Student: The target is a lipoyl-binding domain-containing protein from a Candidatus Acetothermia bacterium: MSEENDKYLHLPDLGEVDEVTIVEWLKGEGESFAVGDDLVEVETEKTTFIVDAPAAGRIERILRRAGEKACTGDRLAELTSQL

The starting antibody Fv is: VH: EVQLQESGPSLVKPSQTLSLTCSVTGDSVTRLELSWIRKFPGNKLEYMGYILPSGTIFYHPSLKSRISITRDTSKNQYYLQLNSVTTEDTATYYCASQRKAVWGAGTTVTVSS VL: DIVLTQSPATLSVTPGDSVSLSCRASQSVSIILHWYQQKSHESPRLLIKYATRSVSGIPSRFSGSGSGTDFTLSINSVETEDFGMYFCQQQLDVPLTFGGGTKLEIK

Predicted starting complex, target first:
């Protein structure tokens, strides 16, 4: 539970959204972030949404790049905790 | 930094088509969610429609029979056309990118004989 | 259409007062609710995004709370530059809609 969420950024449940497309990463690989920082913009079928940071950390590796698709619960990035 | 600038006429006669241009600098129109918003006399705001990065377009239902939003990637511009205007279309028109939190300065359009 | 009802329509205050502005949605918008300020002859300025998230360059005296249908913009210790119109806006469903606004004015 906490290890998976500490290691990965997941696409949150957006309700009746089946699939999103990654529009743009707002933090790059190796970049640190605080709780609530904007991490990635995605496009749903009706609008766009910004996924924010659930905890402080660093982006270790981007797993879904701009133009790629993702579904609810998919891993979007690998994270390293800032402790 | 992203910047938006509206251009077009300040006066349009009833029954004509209102055409506005938004020029975008600092990013591509294909990466932005791009909107047309208007403010009526009396401070009411209306989200007229928008185009998603994918090119998918949504219009306010009350306008869908007479509105068109398009973009031109080679000029990095996007456009509003509003057909068959009436005096009720008198407003300040804004182009905006909601994700970037950037609005143009607005252009006031009066529809009058 | 998702209707956003803002109250009060006008709020008269003295600089230094703390105030709360209400926005109620006709159906749930989750957290996908934004707050804008608009002063006379200016473009709207984003104050709070996604109900509670801060925006770079916005004074910390502005904060947001709520989710679902019931949202609040709080201004701690109003300053003279804060007078103007305040709008909430939902980005969950088409058509995207604004509230009717609250006018913040000097008492």
């Amino acid at each position: 539970m906490s290890e998976e969420n500490d290691k990965y950024l997941h696409l949150p449940d957006l309700g009746e959204v089946d699939e999103v497309t990654i529009v743009e990463w707002l933090k790059g690989e190796g970049e640190s972030f605080a709780v609530g920082d904007d991490l990635v913009e995605v496009e749903t079928e009706k609008t766009t949404f910004i996924v924010d940071a659930p905890a402080a950390g660093r982006i270790e590796r981007i797993l879904r790049r701009a133009g790629e698709k993702a579904c609810t619960g998919d891993r979007l990035a690998e994270l390293t905790s800032q402790l | 930094e992203v910047q938006l600038q509206e251009s077009g006429p300040s006066l349009v006669k009833p029954s004509q088509t209102l055409s506005l241009t938004c020029s975008v600098t600092g990013d591509s129109v294909t990466r932005l969610e791009l909107s047309w918003i208007r403010k009526f006399p009396g401070n009411k705001l209306e989200y007229m429609g928008y185009i998603l990065p994918s090119g998918t377009i949504f219009y306010h239902p009350s306008l869908k029979s007479r509105i068109s939003i398009t973009r031109d990637t080679s000029k990095n511009q996007y456009y509003l056309q509003l057909n068959s205007v009436t005096t009720e279309d008198t407003a300040t028109y804004y182009c905006a990118s909601q994700r970037k939190a950037v609005w143009g300065a607005g252009t006031t359009v009066t529809v009058s004989s | 259409d998702i209707v956003l009802t803002q109250s009060p329509a006008t709020l008269s205050v003295t600089p230094g007062d703390s105030v709360s502005l209400s926005c109620r949605a006709s159906q749930s918008v989750s957290i996908i609710l934004h707050w804008y300020q608009q002063k006379s002859h200016e473009s709207p300025r984003l104050l709070i995004k996604y109900a509670t998230r801060s925006v770079s360059g916005i004074p910390s005296r502005f904060s947001g709370s709520g989710s679902g249908t019931d949202f609040t913009l709080s201004i701690n210790s109003v300053e003279t530059e804060d007078f103007g119109m305040y709008f909430c806006q939902q980005q969950l469903d088409v058509p995207l809609t604004f509230g009717g606004g609250t006018k913040l004015e000097i008492k």

Tutor: Every structure here, and the effect of every sequence change, is inferred from computer predictions rather than measured.

Student: Numbering each chain sequentially, what does light K49V do?

Tutor: Light Lys49, a framework residue, forms a salt bridge with target Asp38. The replacement is predicted to diminish binding sharply, and the mutant cannot be placed reliably on the target. Valine is short and uncharged, so losing that charge pair is the likely cause. The starting design remains the incumbent, the best so far.

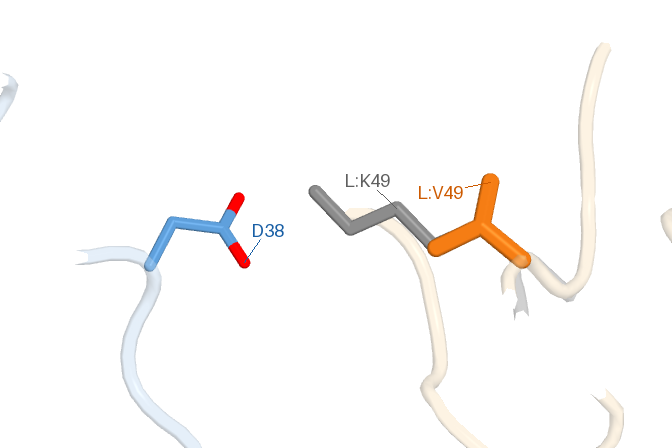
Light K49V near target Asp38, with the mutant overlaid on the earlier pose, the old side chain gray, the new one orange and the target blue. Only one of the repeated predictions is pictured each time, with dashes for its possible hydrogen bonds; the discussion ignores those that don't recur across predictions.

Student: What about light R53H?

Tutor: In CDR-L2, light Arg53 lies against target Asp52, forms a salt bridge with it, and hydrogen bonds to the backbone of target Ile50. Computed binding goes down. Histidine still touches target Asp52 and hydrogen bonds to it, but the salt bridge and backbone bond are gone. A shorter, mostly neutral side chain probably cannot do both jobs, and new contacts from light Gln91 and Val94 do not make up the difference.

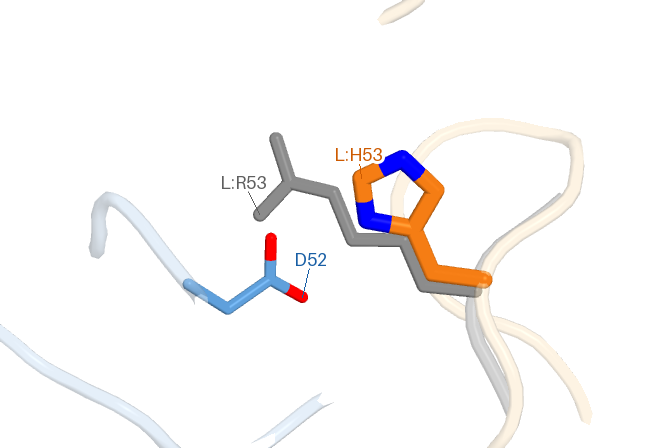
Light R53H beside target Asp52, with the old binder overlaid on the new pose.

Student: How does heavy Y50Q fare?

Tutor: Heavy Tyr50, in CDR-H2, hydrogen bonds to the backbone of target Lys46. This mutant is expected to be a weaker binder. Glutamine makes the same bond, which suggests that the bulk or rigidity of the tyrosine ring also matters.

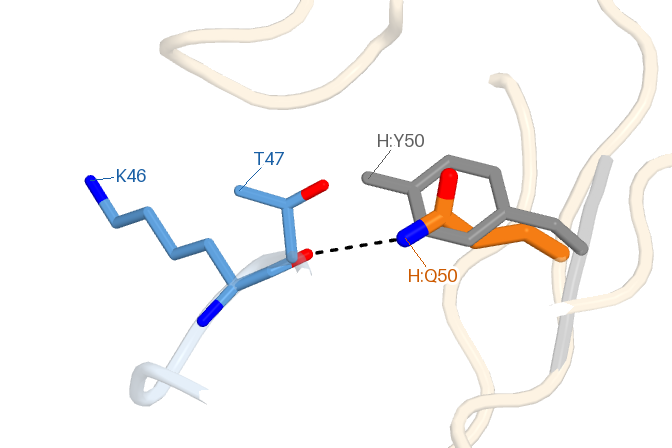
Heavy Y50Q with target Lys46 and Thr47.

Student: And heavy L34V?

Tutor: Heavy Leu34 sits in CDR-H1 and has no lasting contact with the target. The replacement is predicted to boost binding, so this mutant becomes the incumbent. Valine makes no lasting contact either, but heavy Asp27 is no longer close to the like charge of target Glu24. The smaller side chain may let the loop settle differently, though the contacts offer no direct explanation.

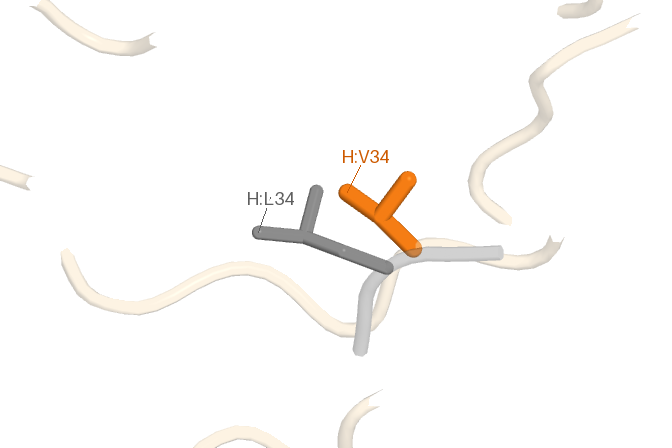
Heavy L34V, with no target residue near enough to draw.

Student: What happens with light Y50E?

Tutor: Light Tyr50, in CDR-L2, rests against target Phe49 and Ile50 and hydrogen bonds to the latter's backbone. The replacement is predicted to destabilize the complex severely. Glutamate only grazes target Ile50, and light Arg53 loses its own bond to that backbone. A charged group is probably a poor match for this hydrophobic stretch of strand.

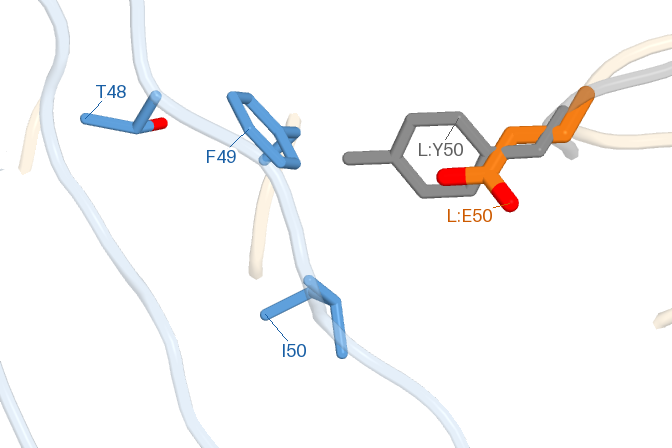
Light Y50E with target Thr48, Phe49 and Ile50.

Student: What does heavy Y50R give?

Tutor: It replaces the tyrosine that bonds to the backbone of target Lys46. The mutant is predicted to bind far worse than the incumbent. No dependable bound arrangement emerges, so the reason is uncertain, but a long, flexible cation may sit badly near that lysine while also giving up the ring's shape.

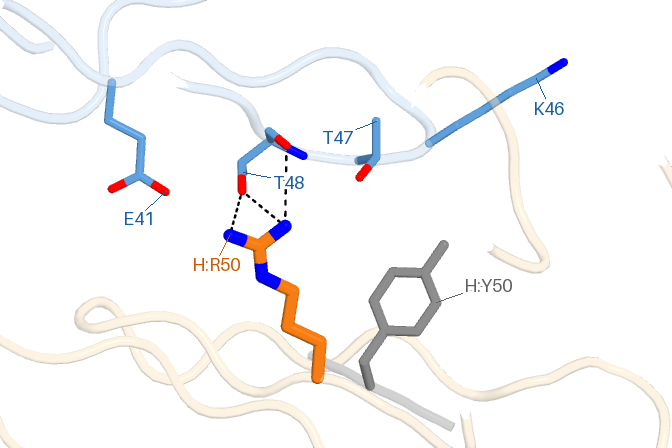
Heavy Y50R with target Glu41, Lys46, Thr47 and Thr48.

Student: How about light R53Q?

Tutor: This removes the arginine that links target Asp52 and the backbone of target Ile50. Computed binding drops steeply, and the placement is too uncertain to read new contacts. Glutamine and histidine can both hydrogen bond, yet both fall short, so arginine's charge and reach seem to be what counts.

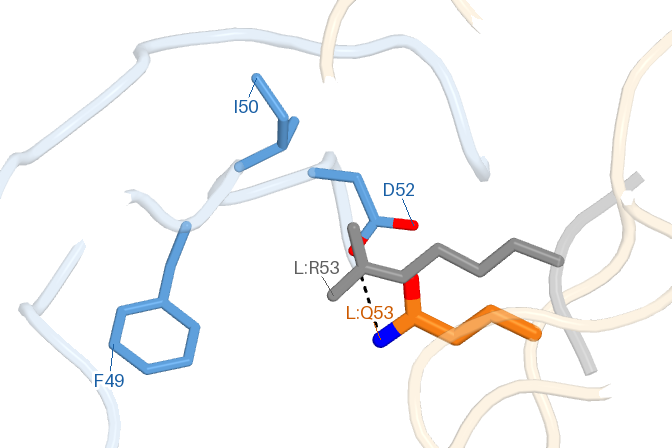
Light R53Q with target Phe49, Ile50 and Asp52.

Student: What is the effect of light Q91D?

Tutor: Light Gln91, in CDR-L3, hydrogen bonds to target Thr47. The replacement is predicted to stabilize the complex, and it joins heavy L34V in the incumbent. Aspartate bonds to the same threonine through its own backbone. Meanwhile, heavy Arg99 gives up salt bridges with target Glu24 and Glu41 and gains a bond to the backbone of target Thr48. Heavy Glu33 now touches target Thr48 too, but lies near the like charge of target Glu41. The rearrangement may improve the fit around the threonines, though such mixed changes do not clearly explain the gain.

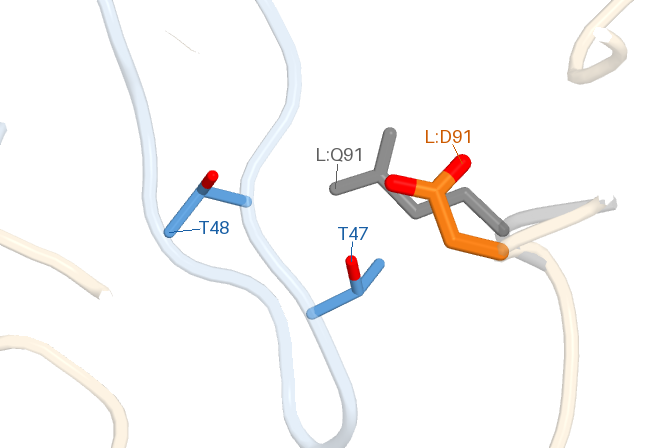
Light Q91D with target Thr47 and Thr48.

Student: And heavy Y50M?

Tutor: The incumbent's tyrosine here still bonds to the backbone of target Lys46. With methionine, the Fv is expected to be a much weaker binder, and it has no trustworthy position on the target. Taken with glutamine and arginine, this suggests that the site needs a ring and a hydrogen-bonding group together.

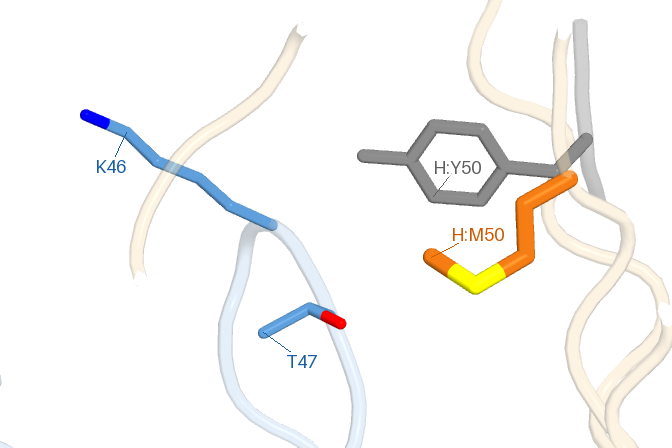
Heavy Y50M with target Lys46 and Thr47.

Student: What comes of heavy P53S?

Tutor: Heavy Pro53, in CDR-H2, nestles against target Val23 and Thr48. The replacement is predicted to diminish binding greatly. Serine instead hydrogen bonds to target Glu43 through both side chain and backbone. Heavy Arg99 regains its salt bridge with target Glu41, but loses its hold on target Thr48 and Ile50. The added polar contacts apparently cannot repay the loss of proline's nonpolar fit and its stiffening of the loop.

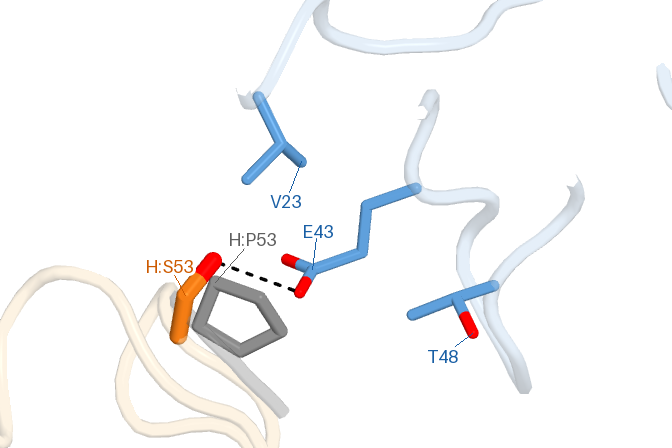
Heavy P53S with target Val23, Glu43 and Thr48.

Student: How does light D93E do?

Tutor: Light Asp93, in CDR-L3, forms a salt bridge with target Lys46. This mutant is predicted to bind worse. Glutamate has the same charge but hardly meets the lysine, probably because its extra methylene puts the carboxylate out of position.

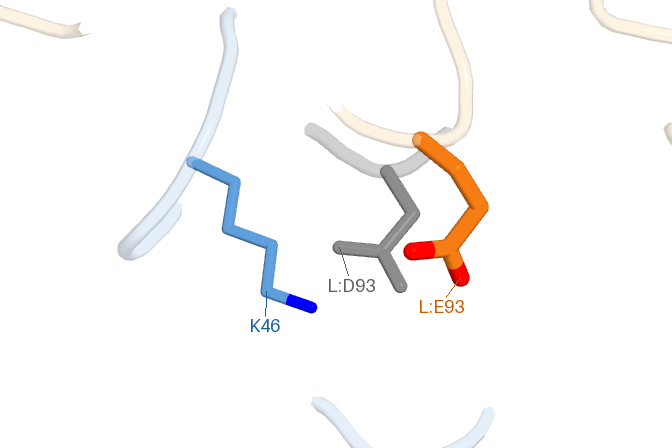
Light D93E with target Lys46.

Student: What about heavy E33L?

Tutor: Heavy Glu33, in CDR-H1, touches target Thr48 and sits close to target Glu41, another acid. Computed binding goes up, and the replacement is carried into the incumbent. Leucine lies against target Thr47 and Thr48, while heavy Arg99 gains a hydrogen bond to the former and loses some packing with the latter. The likely benefit is relief of charge repulsion, along with nonpolar cover for the threonines.

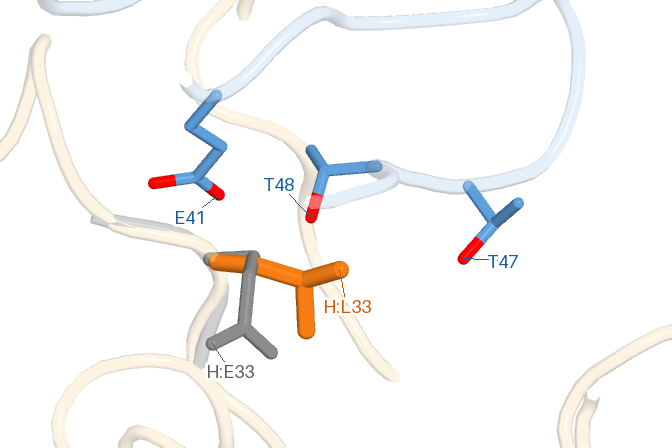
Heavy E33L with target Glu41, Thr47 and Thr48.

Student: What does heavy T56H do?

Tutor: Heavy Thr56 is in CDR-H2 but has no consistent contact with the target. Computed binding is about unchanged, so the incumbent stays. Histidine finds no regular partner either, which presumably explains the indifference.

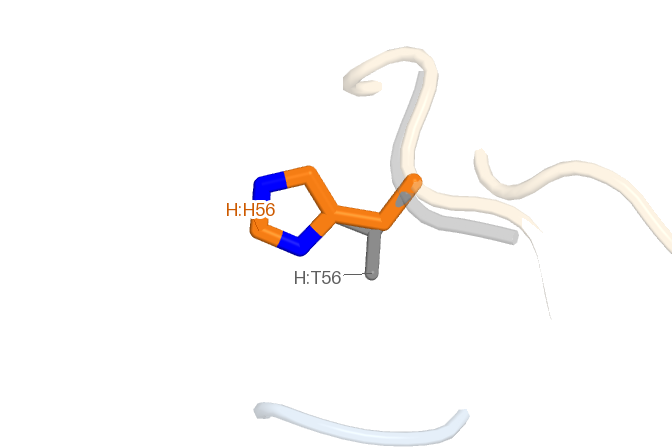
Heavy T56H, with no target residue close enough to show.

Student: And light Y50F?

Tutor: This takes the hydroxyl off the tyrosine that covers target Phe49 and Ile50 and bonds to the backbone there. The replacement is predicted to destabilize the complex. Phenylalanine keeps no stable contact, light Ile32 comes away from target Phe49, and light Arg53 loses its backbone bond to target Ile50. The hydroxyl may anchor the ring, while the larger loss with glutamate suggests that a neutral ring is still easier to accommodate than an acid.

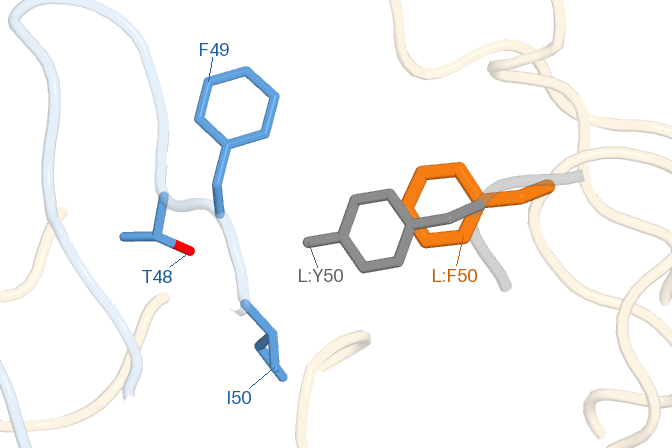
Light Y50F with target Thr48, Phe49 and Ile50.

Student: What happens with heavy F58G?

Tutor: Heavy Phe58, in CDR-H2, leans on target Lys46. The mutant is expected to be a weaker binder. Glycine has no side chain and the contact disappears, probably leaving the hydrocarbon part of that lysine less sheltered.

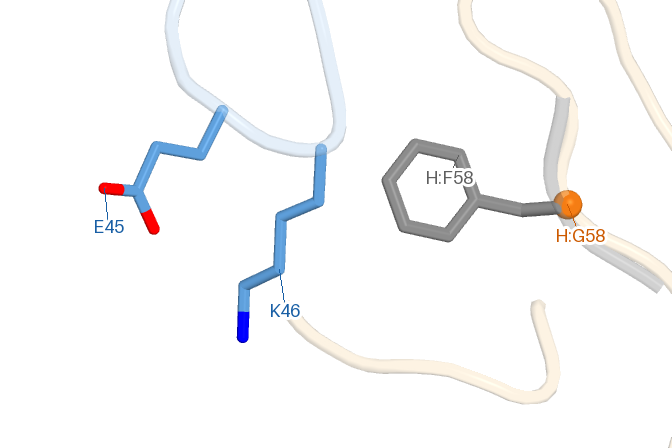
Heavy F58G with target Glu45 and Lys46.

Student: Which design comes out best overall?

Tutor: The incumbent carrying heavy L34V, light Q91D and heavy E33L. It is predicted to bind far better than the start, with a confidently modelled interface. Its sequence is: VH: EVQLQESGPSLVKPSQTLSLTCSVTGDSVTRLLVSWIRKFPGNKLEYMGYILPSGTIFYHPSLKSRISITRDTSKNQYYLQLNSVTTEDTATYYCASQRKAVWGAGTTVTVSS VL: DIVLTQSPATLSVTPGDSVSLSCRASQSVSIILHWYQQKSHESPRLLIKYATRSVSGIPSRFSGSGSGTDFTLSINSVETEDFGMYFCQQDLDVPLTFGGGTKLEIK

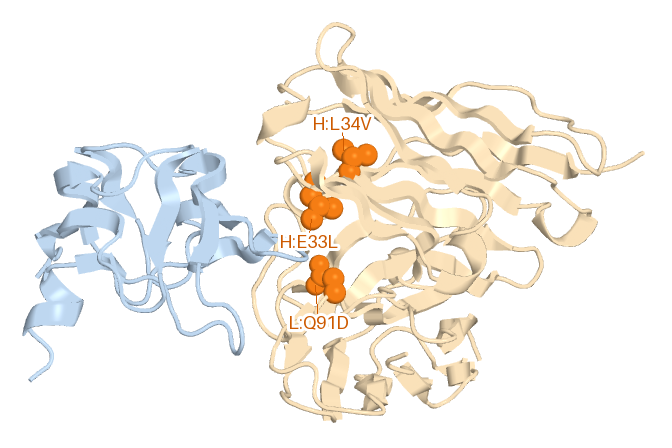
The whole final complex, with the target pale blue, the binder pale orange and side chains that differ from the start as orange spheres.

Student: So what does this target want from a binder?

Tutor: The predictions favor well-placed opposite charges: light Lys49 for target Asp38, light Arg53 for target Asp52, and the short light Asp93 for target Lys46. They favor tyrosine at light 50, against target Phe49 and Ile50, and at heavy 50, by the backbone of target Lys46. Nonpolar side chains are preferred where heavy Pro53 meets target Val23 and Thr48, heavy Phe58 meets target Lys46, and heavy Leu33 meets target Thr47 and Thr48. Heavy Val34 and light Asp91 are favored for less clear reasons. Heavy Arg99 also bonds to those two threonines, although no mutant tests it directly.

The predictions argue against an acid at heavy 33, near target Glu41, or at light 50, and against trading a ring's fit for hydrogen bonds alone. They disfavor even conservative replacements that drop the hydroxyl of light Tyr50 or lengthen light Asp93.